The target is a conserved domain protein from Aquificota.

Target sequence: MEIKVKYRGKEQVLRFDKEKVTASDILKALGLSSEHAFVAKNGEIASEDEIISPEDSIKVVNAISGG

Starting antibody Fv, its heavy (HC) and light (LC) chains each numbered sequentially: VH: EVQLVESGGGLVQPGGSLRLSCAASGFTISDYHIHWVRQAPGKGLEWVAYIAASVGVLSYADSVKGRFTISADTSKNTAYLQMNSLRAEDTAVYYCARSDVRGGVWSGFSYWGQGTLVTVSS VL: DIQMTQSPSSLSASVGDRVTITCRASQSIDYLLAWYQQKPGKAPKLLIYSASSLQSGVPSRFSGSGSGTDFTLTISSLQPEDFATYYCQQVLLVSSTFGQGTKVEIK

Backbone model:
């Protein structure tokens, strides 16, 4: 399953070798923890176990970590 | 201690295949991301492929898509790079590397293997 | 894809010199940039992560700066063991591409 994700202003495609993809899986694929980031699914914050589909608009947002 | 050891390199003819292994010790590969990075003789580093084994995510450089397959066997704590339809330009030292996370973001590759040489020549 | 362009491709310097290497990303990568040192026949060694944070065990003469698209690696006083090739890397995308490298040679 391919999920298109926007993270820090850049869109990329994540290719999963499974068909059940959660918001937590998106974070793990980007090397993020739910303590430092969250997924917005179709403009709304998703819980860690929320199911993601290829049609969803996915944005990943860091908690403020400063640069 | 954390260690990555590549193996499986060698001499192969164009159009041939090779499977590289990246044996990990001192950590569980499903807790991290494993990358393959290659370096042609006298050239720079080229990112090749990535696997996040715990979630089943794969990614490939355009130069190898459709020809290379990355995988992992978590029971053996080992990642693999299956290389098919090899070309002369695939000649390189192939490294595996572990990405680290610091402060909730990727921080680069702190651990690298020693590399394994793949030579594609007739 | 995010292209990483290093400058210069090579330089010659003497022990004690201040050396500056630049890296430019084709798009903003915030501070998600790493610097590596590589000596002939060896795997790369991580020097700097998150643009400016020094990796454990790396001498304090190495420093990094920048954010967004423009980044700099500085060696404040070049030592004999610092003659090597240096690479920058973006780590924003899972496809974590490298710059083409900068070779630092003894003058």
């Amino acid at each position: 399953m391919e999920i298109k994700v926007k993270y820090r202003g850049k869109e990329q495609v994540l290719r999963f070798d499974k068909e059940k993809v959660t918001a937590s899986d998106i974070l793990k694929a980007l090397g993020l923890s739910s303590e430092h980031a969250f997924v917005a699914k179709n403009g709304e914050i998703a819980s860690e176990d929320e199911i993601i589909s290829p049609e969803d608009s996915i944005k990943v947002v860091n908690a403020i970590s400063g640069g | 201690e954390v260690q990555l050891v590549e193996s499986g390199g060698g001499l192969v003819q164009p159009g041939g295949s090779l499977r590289l292994s990246c044996a990990a010790s001192g950590f569980t590969i499903s807790d991290y991301h494993i990358h393959w990075v290659r370096q042609a003789p006298g050239k720079g580093l080229e990112w090749v492929a990535y696997i996040a084994a715990s979630v089943g995510v794969l990614s490939y450089a355009d130069s190898v898509k459709g020809r290379f397959t990355i995988s992992a066997d978590t029971s053996k704590n080992t990642a693999y790079l299956q290389m098919n339809s090899l070309r002369a330009e695939d000649t390189a030292v192939y490294y595996c590397a572990r990405s680290d996370v610091r402060g909730g973001v990727w921080s680069g590759f702190s651990y690298w293997g020693q590399g394994t040489l793949v030579t594609v020549s007739s | 894809d995010i292209q990483m362009t290093q400058s210069p491709s090579s330089l010659s310097a003497s022990v004690g010199d201040r050396v500056t290497i630049t890296c430019r990303a084709s798009q903003s990568i915030d501070y998600l940039l790493a610097w590596y040192q590589q000596k002939p026949g060896k795997a790369p060694k991580l020097l700097i992560y998150s643009a400016s944070s020094l990796q454990s065990g790396v001498p304090s003469r190495f420093s990094g700066s920048g954010s967004g698209t423009d980044f700099t690696l500085t060696i404040s006083s070049l030592q004999p063991e610092d003659f090597a090739t240096y690479y920058c890397q973006q780590v924003l995308l899972v496809s974590s591409t490298f710059g083409q490298g900068t070779k630092v040679e003894i003058k």

All structures and effects described here are computed predictions about the binding interface, not measurements.

What happens when the first trial combines HC p.Gly56Glu, LC p.Tyr31Trp and LC p.Leu32Val? HC Gly56 makes a backbone hydrogen bond with target Asp17, while LC Tyr31 hydrogen-bonds to target Arg8 and LC Leu32 rests against it.

Prediction: The set is expected to hurt badly, and no reliable complex emerges. Glutamate may repel target Asp17, but the LC mutations could also be responsible. The starting design remains the parent, the best so far.

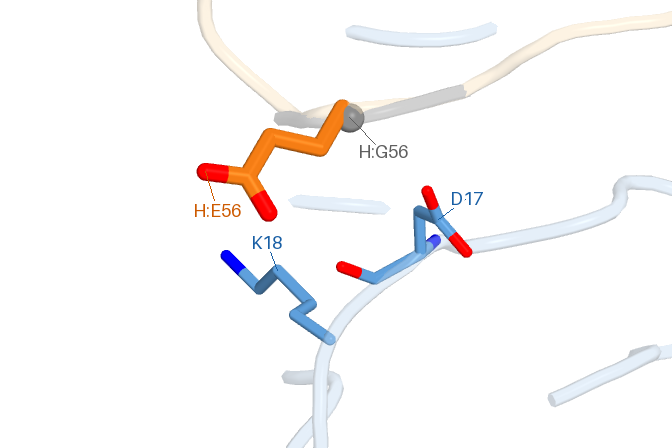
HC p.Gly56Glu near target Asp17 and Lys18, with the old side chain gray, the new one orange and target residues blue. In every panel, a dashed line is a polar contact in that particular model; the text counts only contacts that most of the models share.

How do HC p.Val55Ala, LC p.Tyr31Arg, LC p.Leu32Trp and LC p.Leu92Tyr fare together? HC Val55 lies against target Phe16, Asp25, Lys28 and Ala29. All three LC residues contact target Arg8, with LC Leu92 also reaching target Tyr7 and Lys10.

Prediction: These too are expected to hurt greatly. The binding arrangement is uncertain, so lost valine packing and crowding or repulsion around target Arg8 are only possibilities.

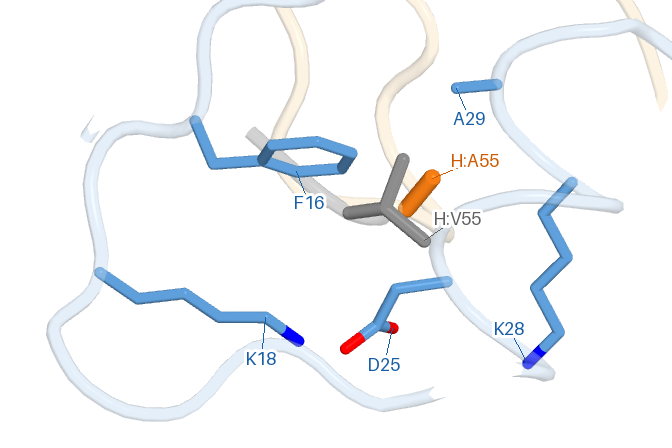
HC p.Val55Ala with target Phe16, Asp25, Lys28 and Ala29.

What about HC p.Gly56Glu with HC p.Gly103Asn, LC p.Asp30Glu and LC p.Leu92Phe? HC Gly56 bonds to target Asp17, HC Gly103 has no steady partner, and LC Asp30 forms a salt bridge with target Arg8, which LC Leu92 also contacts.

Prediction: The combination is expected to hurt severely, again without a trustworthy complex. The recurring glutamate beside target Asp17 is a suspect, though never tested alone.

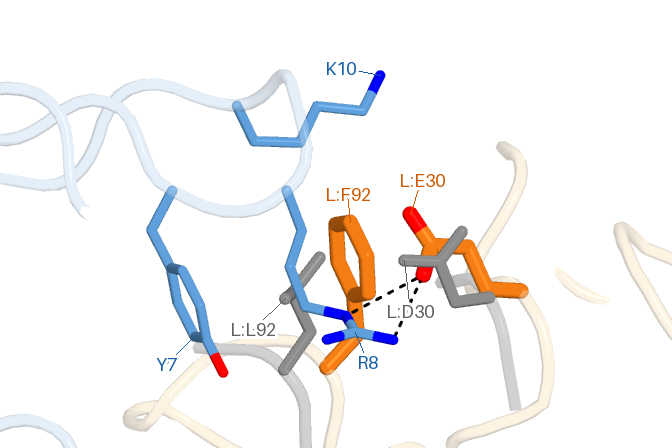
LC p.Leu92Phe and LC p.Asp30Glu with target Tyr7, Arg8 and Lys10.

What follows from HC p.Ala52Leu, HC p.Ser54Asp and HC p.Val105Glu? HC Ala52 has no stable contact, HC Ser54 grazes target Lys28, and HC Val105 sits loosely by target Tyr7, Arg8, Gly31, Leu32 and Asn62.

Prediction: They are expected to help greatly, and this becomes the parent. HC Leu52 leans on target Lys28, and HC Asp54 forms a salt bridge with it. HC Glu105 pairs with target Arg8 and hydrogen-bonds to target Tyr7 and Asn62. Matching acids to these basic residues probably contributes, though the credit cannot be divided.

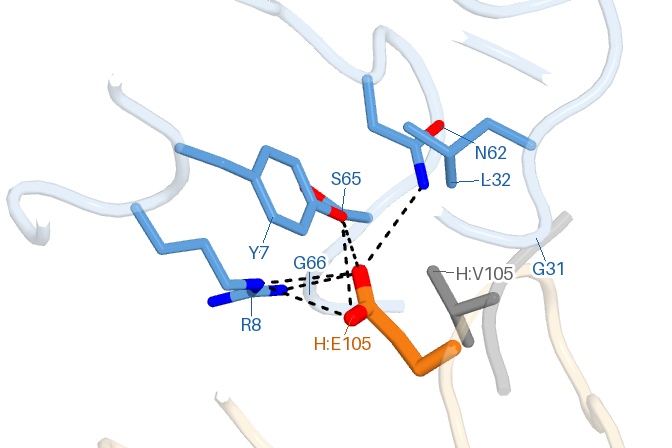
HC p.Val105Glu with target Tyr7, Arg8, Gly31, Leu32 and Asn62.

What does LC p.Leu32Asn do alone? In the new parent, this leucine only brushes target Arg8.

Prediction: This single mutation is expected to hurt badly. Asparagine brushes the arginine too, but HC Gly104 and HC Glu105 lose hydrogen bonds to target Asn62 and Tyr7, respectively, and HC His33 loses packing against target Ala29. The leucine's shape may support the neighboring HC loop.

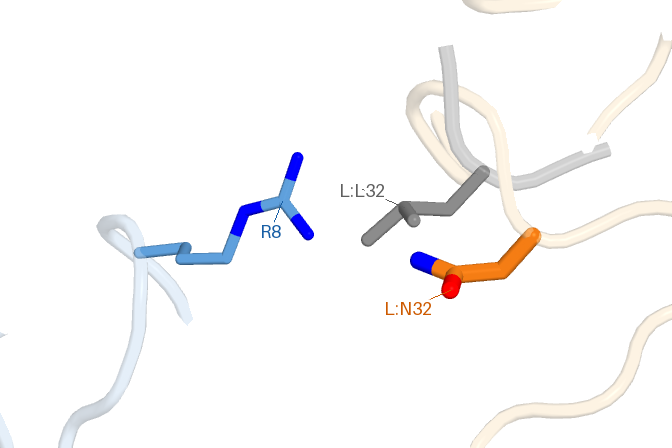
LC p.Leu32Asn beside target Arg8.

And HC p.Val57Ala alone? The valine nestles against target Leu14, Phe16 and Ala29.

Prediction: Trimming it is expected to help, and the mutation is carried forward. Of those partners, alanine keeps only Phe16. The contacts do not explain the gain; perhaps a smaller side chain lets the loop settle more comfortably.

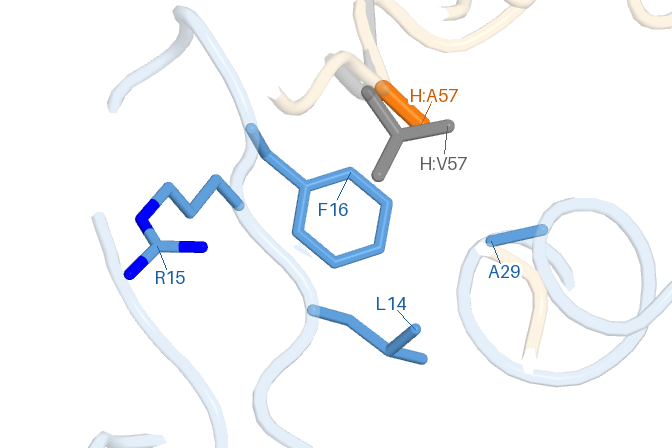
HC p.Val57Ala with target Leu14, Phe16 and Ala29.

What comes of HC p.Ala57Arg, HC p.Leu58Glu, HC p.Glu105Asn and LC p.Val94Met? HC Ala57 touches target Phe16, and the backbones of HC Leu58 and LC Val94 bond to target Arg15 and Gln12, respectively. HC Glu105 pairs with target Arg8 and hydrogen-bonds to target Tyr7, Asn62 and Ser65.

Prediction: This trial is expected to hurt greatly, with no dependable placement of the antibody. Asparagine cannot keep the salt bridge, and arginine may be too large for the alanine's hydrophobic niche.

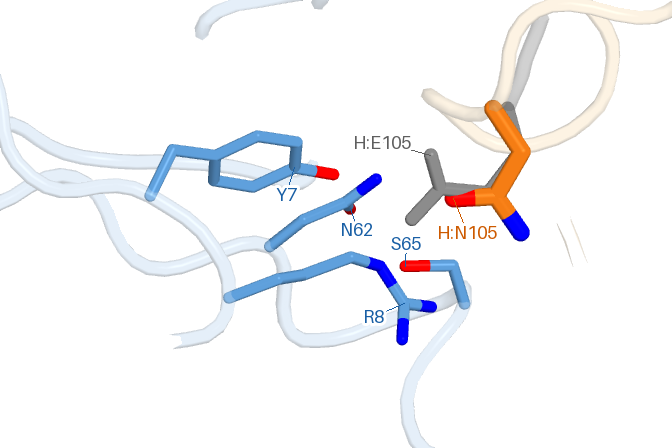
HC p.Glu105Asn, overlaid on the parent's pose, with target Tyr7, Arg8, Asn62 and Ser65.

Where do HC p.His33Phe, HC p.Gly56Lys and LC p.Gln27Trp lead? HC His33 touches target Ala29 and hydrogen-bonds to its backbone, HC Gly56 bonds to target Asp17, and LC Gln27 skims target Lys10.

Prediction: Together they are expected to hurt. All three new side chains add packing, but phenylalanine cannot make the histidine's hydrogen bond, and HC Trp106 loses its bond to the backbone of target Leu30. Those losses may outweigh the added surface.

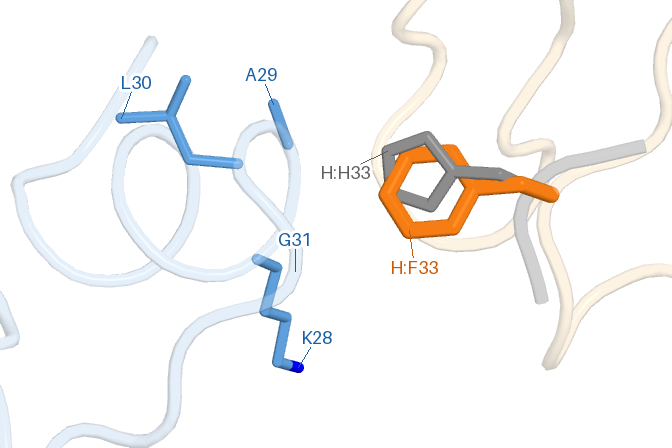
HC p.His33Phe with target Lys28, Ala29, Leu30 and Gly31.

What if HC p.Gly56Arg joins HC p.Ser99Gly, HC p.Val101Ile and HC p.Trp106Pro? HC Gly56 has its backbone bond to target Asp17, and HC Ser99 has no regular partner. HC Val101 and HC Trp106 cover target Gly31, the tryptophan also touching and hydrogen-bonding to target Leu30.

Prediction: The group is expected to help and becomes the parent. HC Arg56 keeps the backbone bond, adds a salt bridge to target Asp17 and lies along target Lys18. HC Ile101 and HC Pro106 still cover target Gly31, while HC Gly104 trades its bond to target Asn62 for one to target Ser33. Either the charge pair or a reshaped loop could account for the gain.

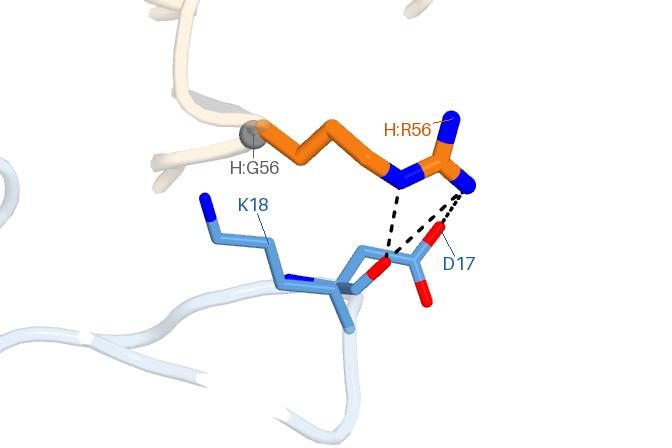
HC p.Gly56Arg with target Asp17 and Lys18.

How does the interface take HC p.Leu52Phe, HC p.Val55Tyr, HC p.Arg56Val and HC p.Gly103His? HC Leu52 meets target Lys28, and HC Val55 fits against target Phe16, Asp25 and Lys28. HC Arg56 holds target Asp17, while HC Gly103 hardly reaches target His36.

Prediction: These mutations are expected to hurt substantially. HC Tyr55 and HC Val56 make only glancing contacts, and both the backbone bond to target Asp17 and the salt bridge from HC Asp54 to target Lys28 disappear. Tyrosine's bulk or valine's branching may displace the loop.

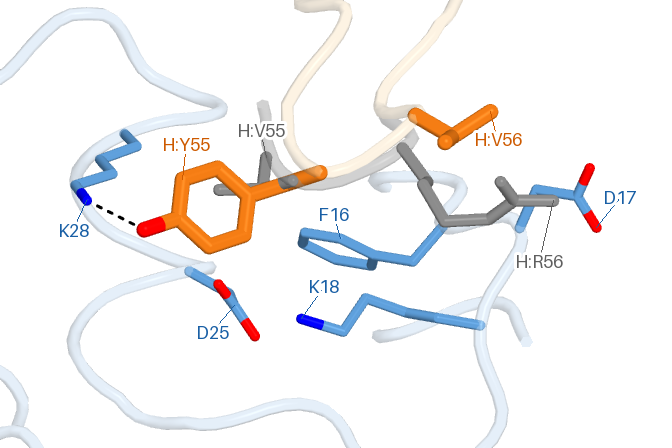
HC p.Arg56Val and HC p.Val55Tyr with target Phe16, Asp17, Lys18, Asp25 and Lys28.

What is the effect of HC p.Ser30Asn, HC p.Arg56Ser and LC p.Ser95Pro? Of the old residues, only HC Arg56 steadily engages the target, at Asp17 and Lys18.

Prediction: The effect is expected to be about neutral, so the parent stays. HC Ser56 gives up the salt bridge but retains the backbone bond and packing, suggesting that the charge is dispensable.

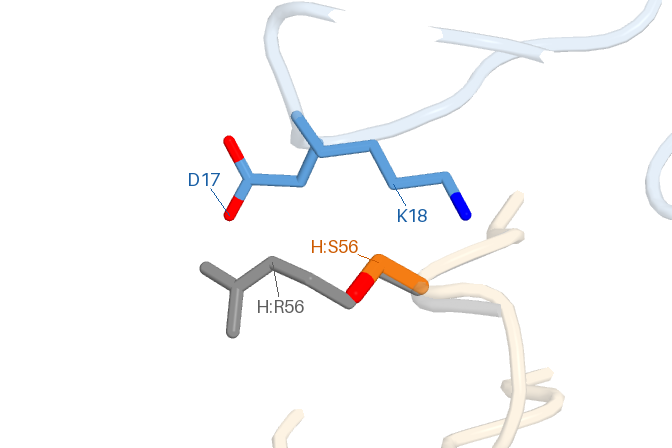
HC p.Arg56Ser with target Asp17 and Lys18.

What about HC p.Arg56Tyr, HC p.Gly104Ala, LC p.Ser28Leu and LC p.Asp30Arg? HC Arg56 and LC Asp30 form salt bridges with target Asp17 and Arg8, respectively. The backbone of HC Gly104 bonds to target Ser33, and that of LC Ser28 to target Lys10.

Prediction: This mix is expected to hurt greatly. LC Arg30 puts positive charge beside target Arg8, which loses packing from LC Tyr31 and LC Leu32. Repulsion is a plausible cause, although the bonds to target Ser33 and Lys10 from the mutated positions also vanish. HC Tyr56 preserves its backbone bond.

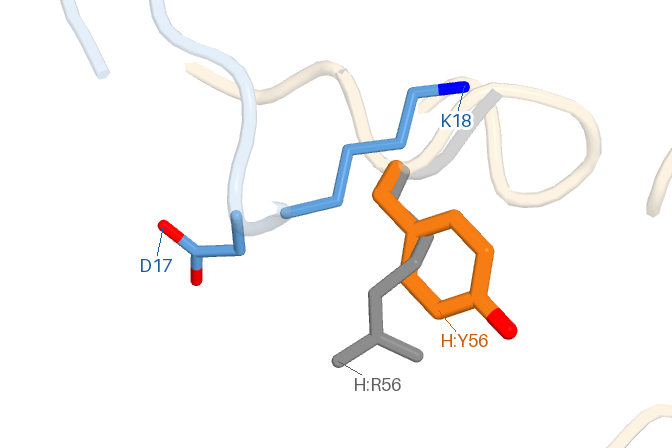
HC p.Arg56Tyr with target Asp17 and Lys18.

And if LC p.Ser28Leu comes with HC p.Arg56Gln and LC p.Asp30Phe? The same contacts to target Lys10, Asp17 and Arg8 are in play.

Prediction: Little change is expected, and the parent is kept. Both mutated salt bridges go, yet HC Gln56 retains its backbone bond and LC Phe30 lies against target Arg8. LC Leu28 again loses contact, so it is unlikely to explain the previous result alone.

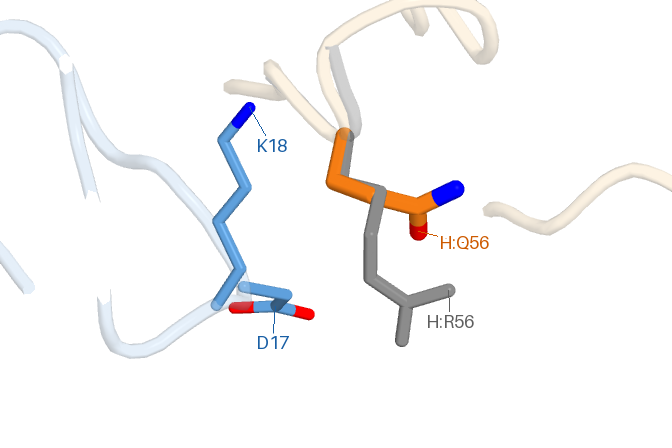
HC p.Arg56Gln with target Asp17 and Lys18.

What do HC p.Leu58Met, HC p.Gly104Ser and HC p.Pro106Val bring? The old leucine and glycine pair backbones with target Arg15 and Ser33, respectively, and the proline sits on target Gly31.

Prediction: They are expected to hurt. HC Met58 keeps its bond, but HC Ser104 loses its own and HC Val106 makes only faint contact. Glycine and proline may favor a loop shape that fits this surface.

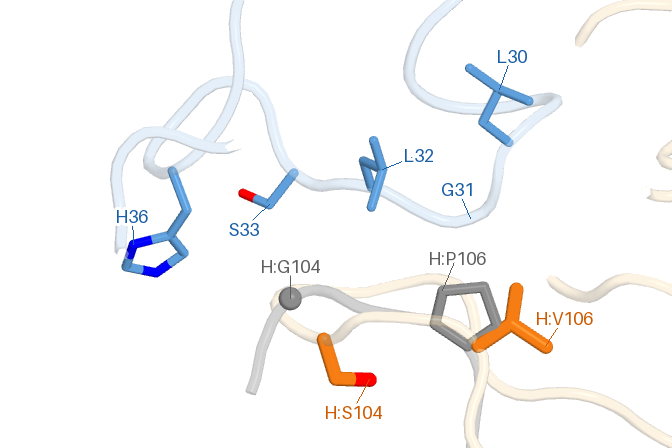
HC p.Gly104Ser and HC p.Pro106Val with target Leu30, Gly31, Leu32 and Ser33.

How do HC p.Leu52Tyr, HC p.Ile101Glu, HC p.Glu105Met and LC p.Leu93Ser compare with the parent? In that order, the old residues contact target Lys28, Gly31, Arg8 and Gln12, the glutamate through a salt bridge.

Prediction: The set is expected to hurt considerably. HC Tyr52 still meets target Lys28, but HC Met105 cannot pair with target Arg8, and HC Glu101 and LC Ser93 scarcely reach their partners. Lost charge pairing and thinner packing may both contribute.

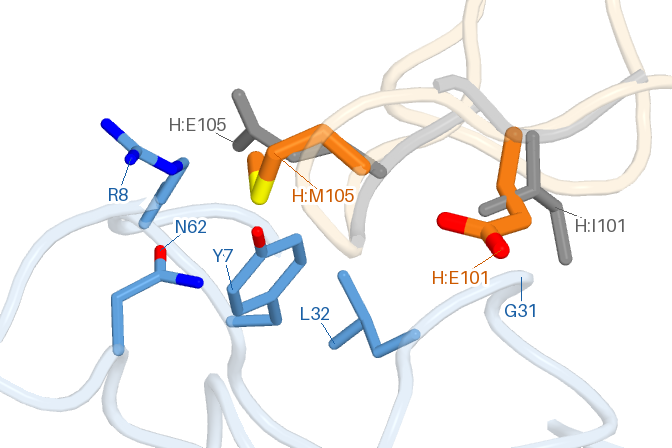
HC p.Glu105Met and HC p.Ile101Glu with target Arg8, Gly31, Leu32 and Asn62.

What does HC p.Gly103Thr do by itself? The glycine is only marginally in contact with target His36.

Prediction: It is expected neither to help nor to hurt, and is not kept. Threonine stays just as peripheral, which probably explains the tolerance.

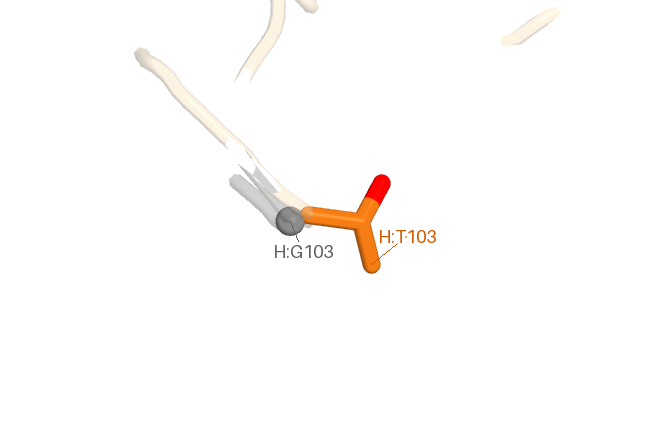
HC p.Gly103Thr, with no target residue near enough to draw.

What results from HC p.Ile29Val, HC p.Leu52His and HC p.Arg56Ser? HC Ile29 has no lasting target contact, HC Leu52 rests on target Lys28, and HC Arg56 binds target Asp17.

Prediction: The design is expected to fare about as well as the parent, which stays. HC His52 maintains the packing and HC Ser56 the backbone bond, again suggesting that arginine is optional.

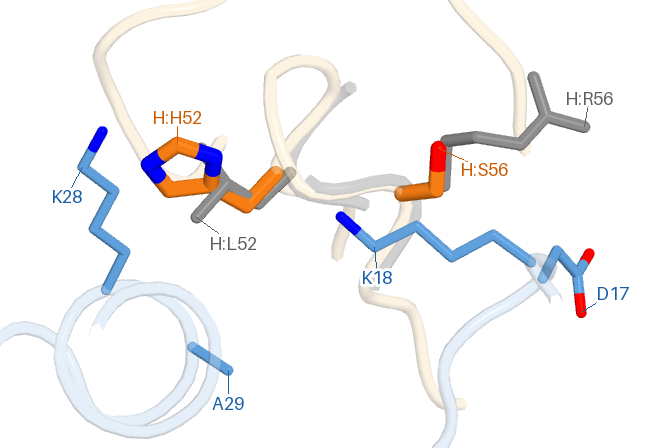
HC p.Arg56Ser and HC p.Leu52His with target Asp17, Lys18, Lys28 and Ala29.

The best design is therefore the one from the ninth trial, predicted with a confident interface and expected to be far better than the start. It carries HC p.Ala52Leu, p.Ser54Asp, p.Gly56Arg, p.Val57Ala, p.Ser99Gly, p.Val101Ile, p.Val105Glu and p.Trp106Pro, with the LC unchanged.

Final sequence: VH: EVQLVESGGGLVQPGGSLRLSCAASGFTISDYHIHWVRQAPGKGLEWVAYILADVRALSYADSVKGRFTISADTSKNTAYLQMNSLRAEDTAVYYCARGDIRGGEPSGFSYWGQGTLVTVSS VL: DIQMTQSPSSLSASVGDRVTITCRASQSIDYLLAWYQQKPGKAPKLLIYSASSLQSGVPSRFSGSGSGTDFTLTISSLQPEDFATYYCQQVLLVSSTFGQGTKVEIK

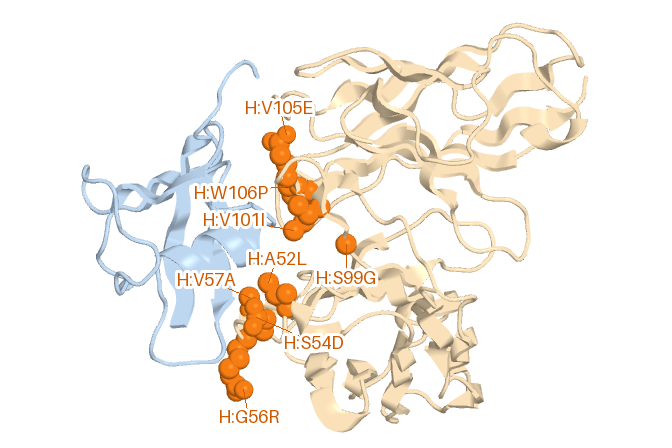
The final complex, with the target pale blue, the binder pale orange and side chains that differ from the start as orange spheres.

So what does this target want? The predictions favor acids at HC 54 and HC 105, facing target Lys28 and Arg8, with leucine or histidine at HC 52 against the lysine. They favor compact HC Val55 and HC Ala57 beside target Phe16, and backbone bonds from HC 56 and HC 58 to target Asp17 and Arg15. Arginine, serine and glutamine all serve at HC 56. HC His33 supplies a hydrogen bond to target Ala29, while HC Ile101, Gly104 and Pro106 fit the target's Gly31 to Ser33 stretch. Around target Arg8, the preference is for LC Tyr31, Leu32 and Leu92, with aspartate or phenylalanine at LC 30.

The clearest thing to avoid is asparagine in place of LC Leu32. With less certainty, since these mutations came in groups, the predictions also disfavor like charges beside target Arg8 or Asp17, bulky residues at HC 55 or HC 57, and removing the acid at HC 105.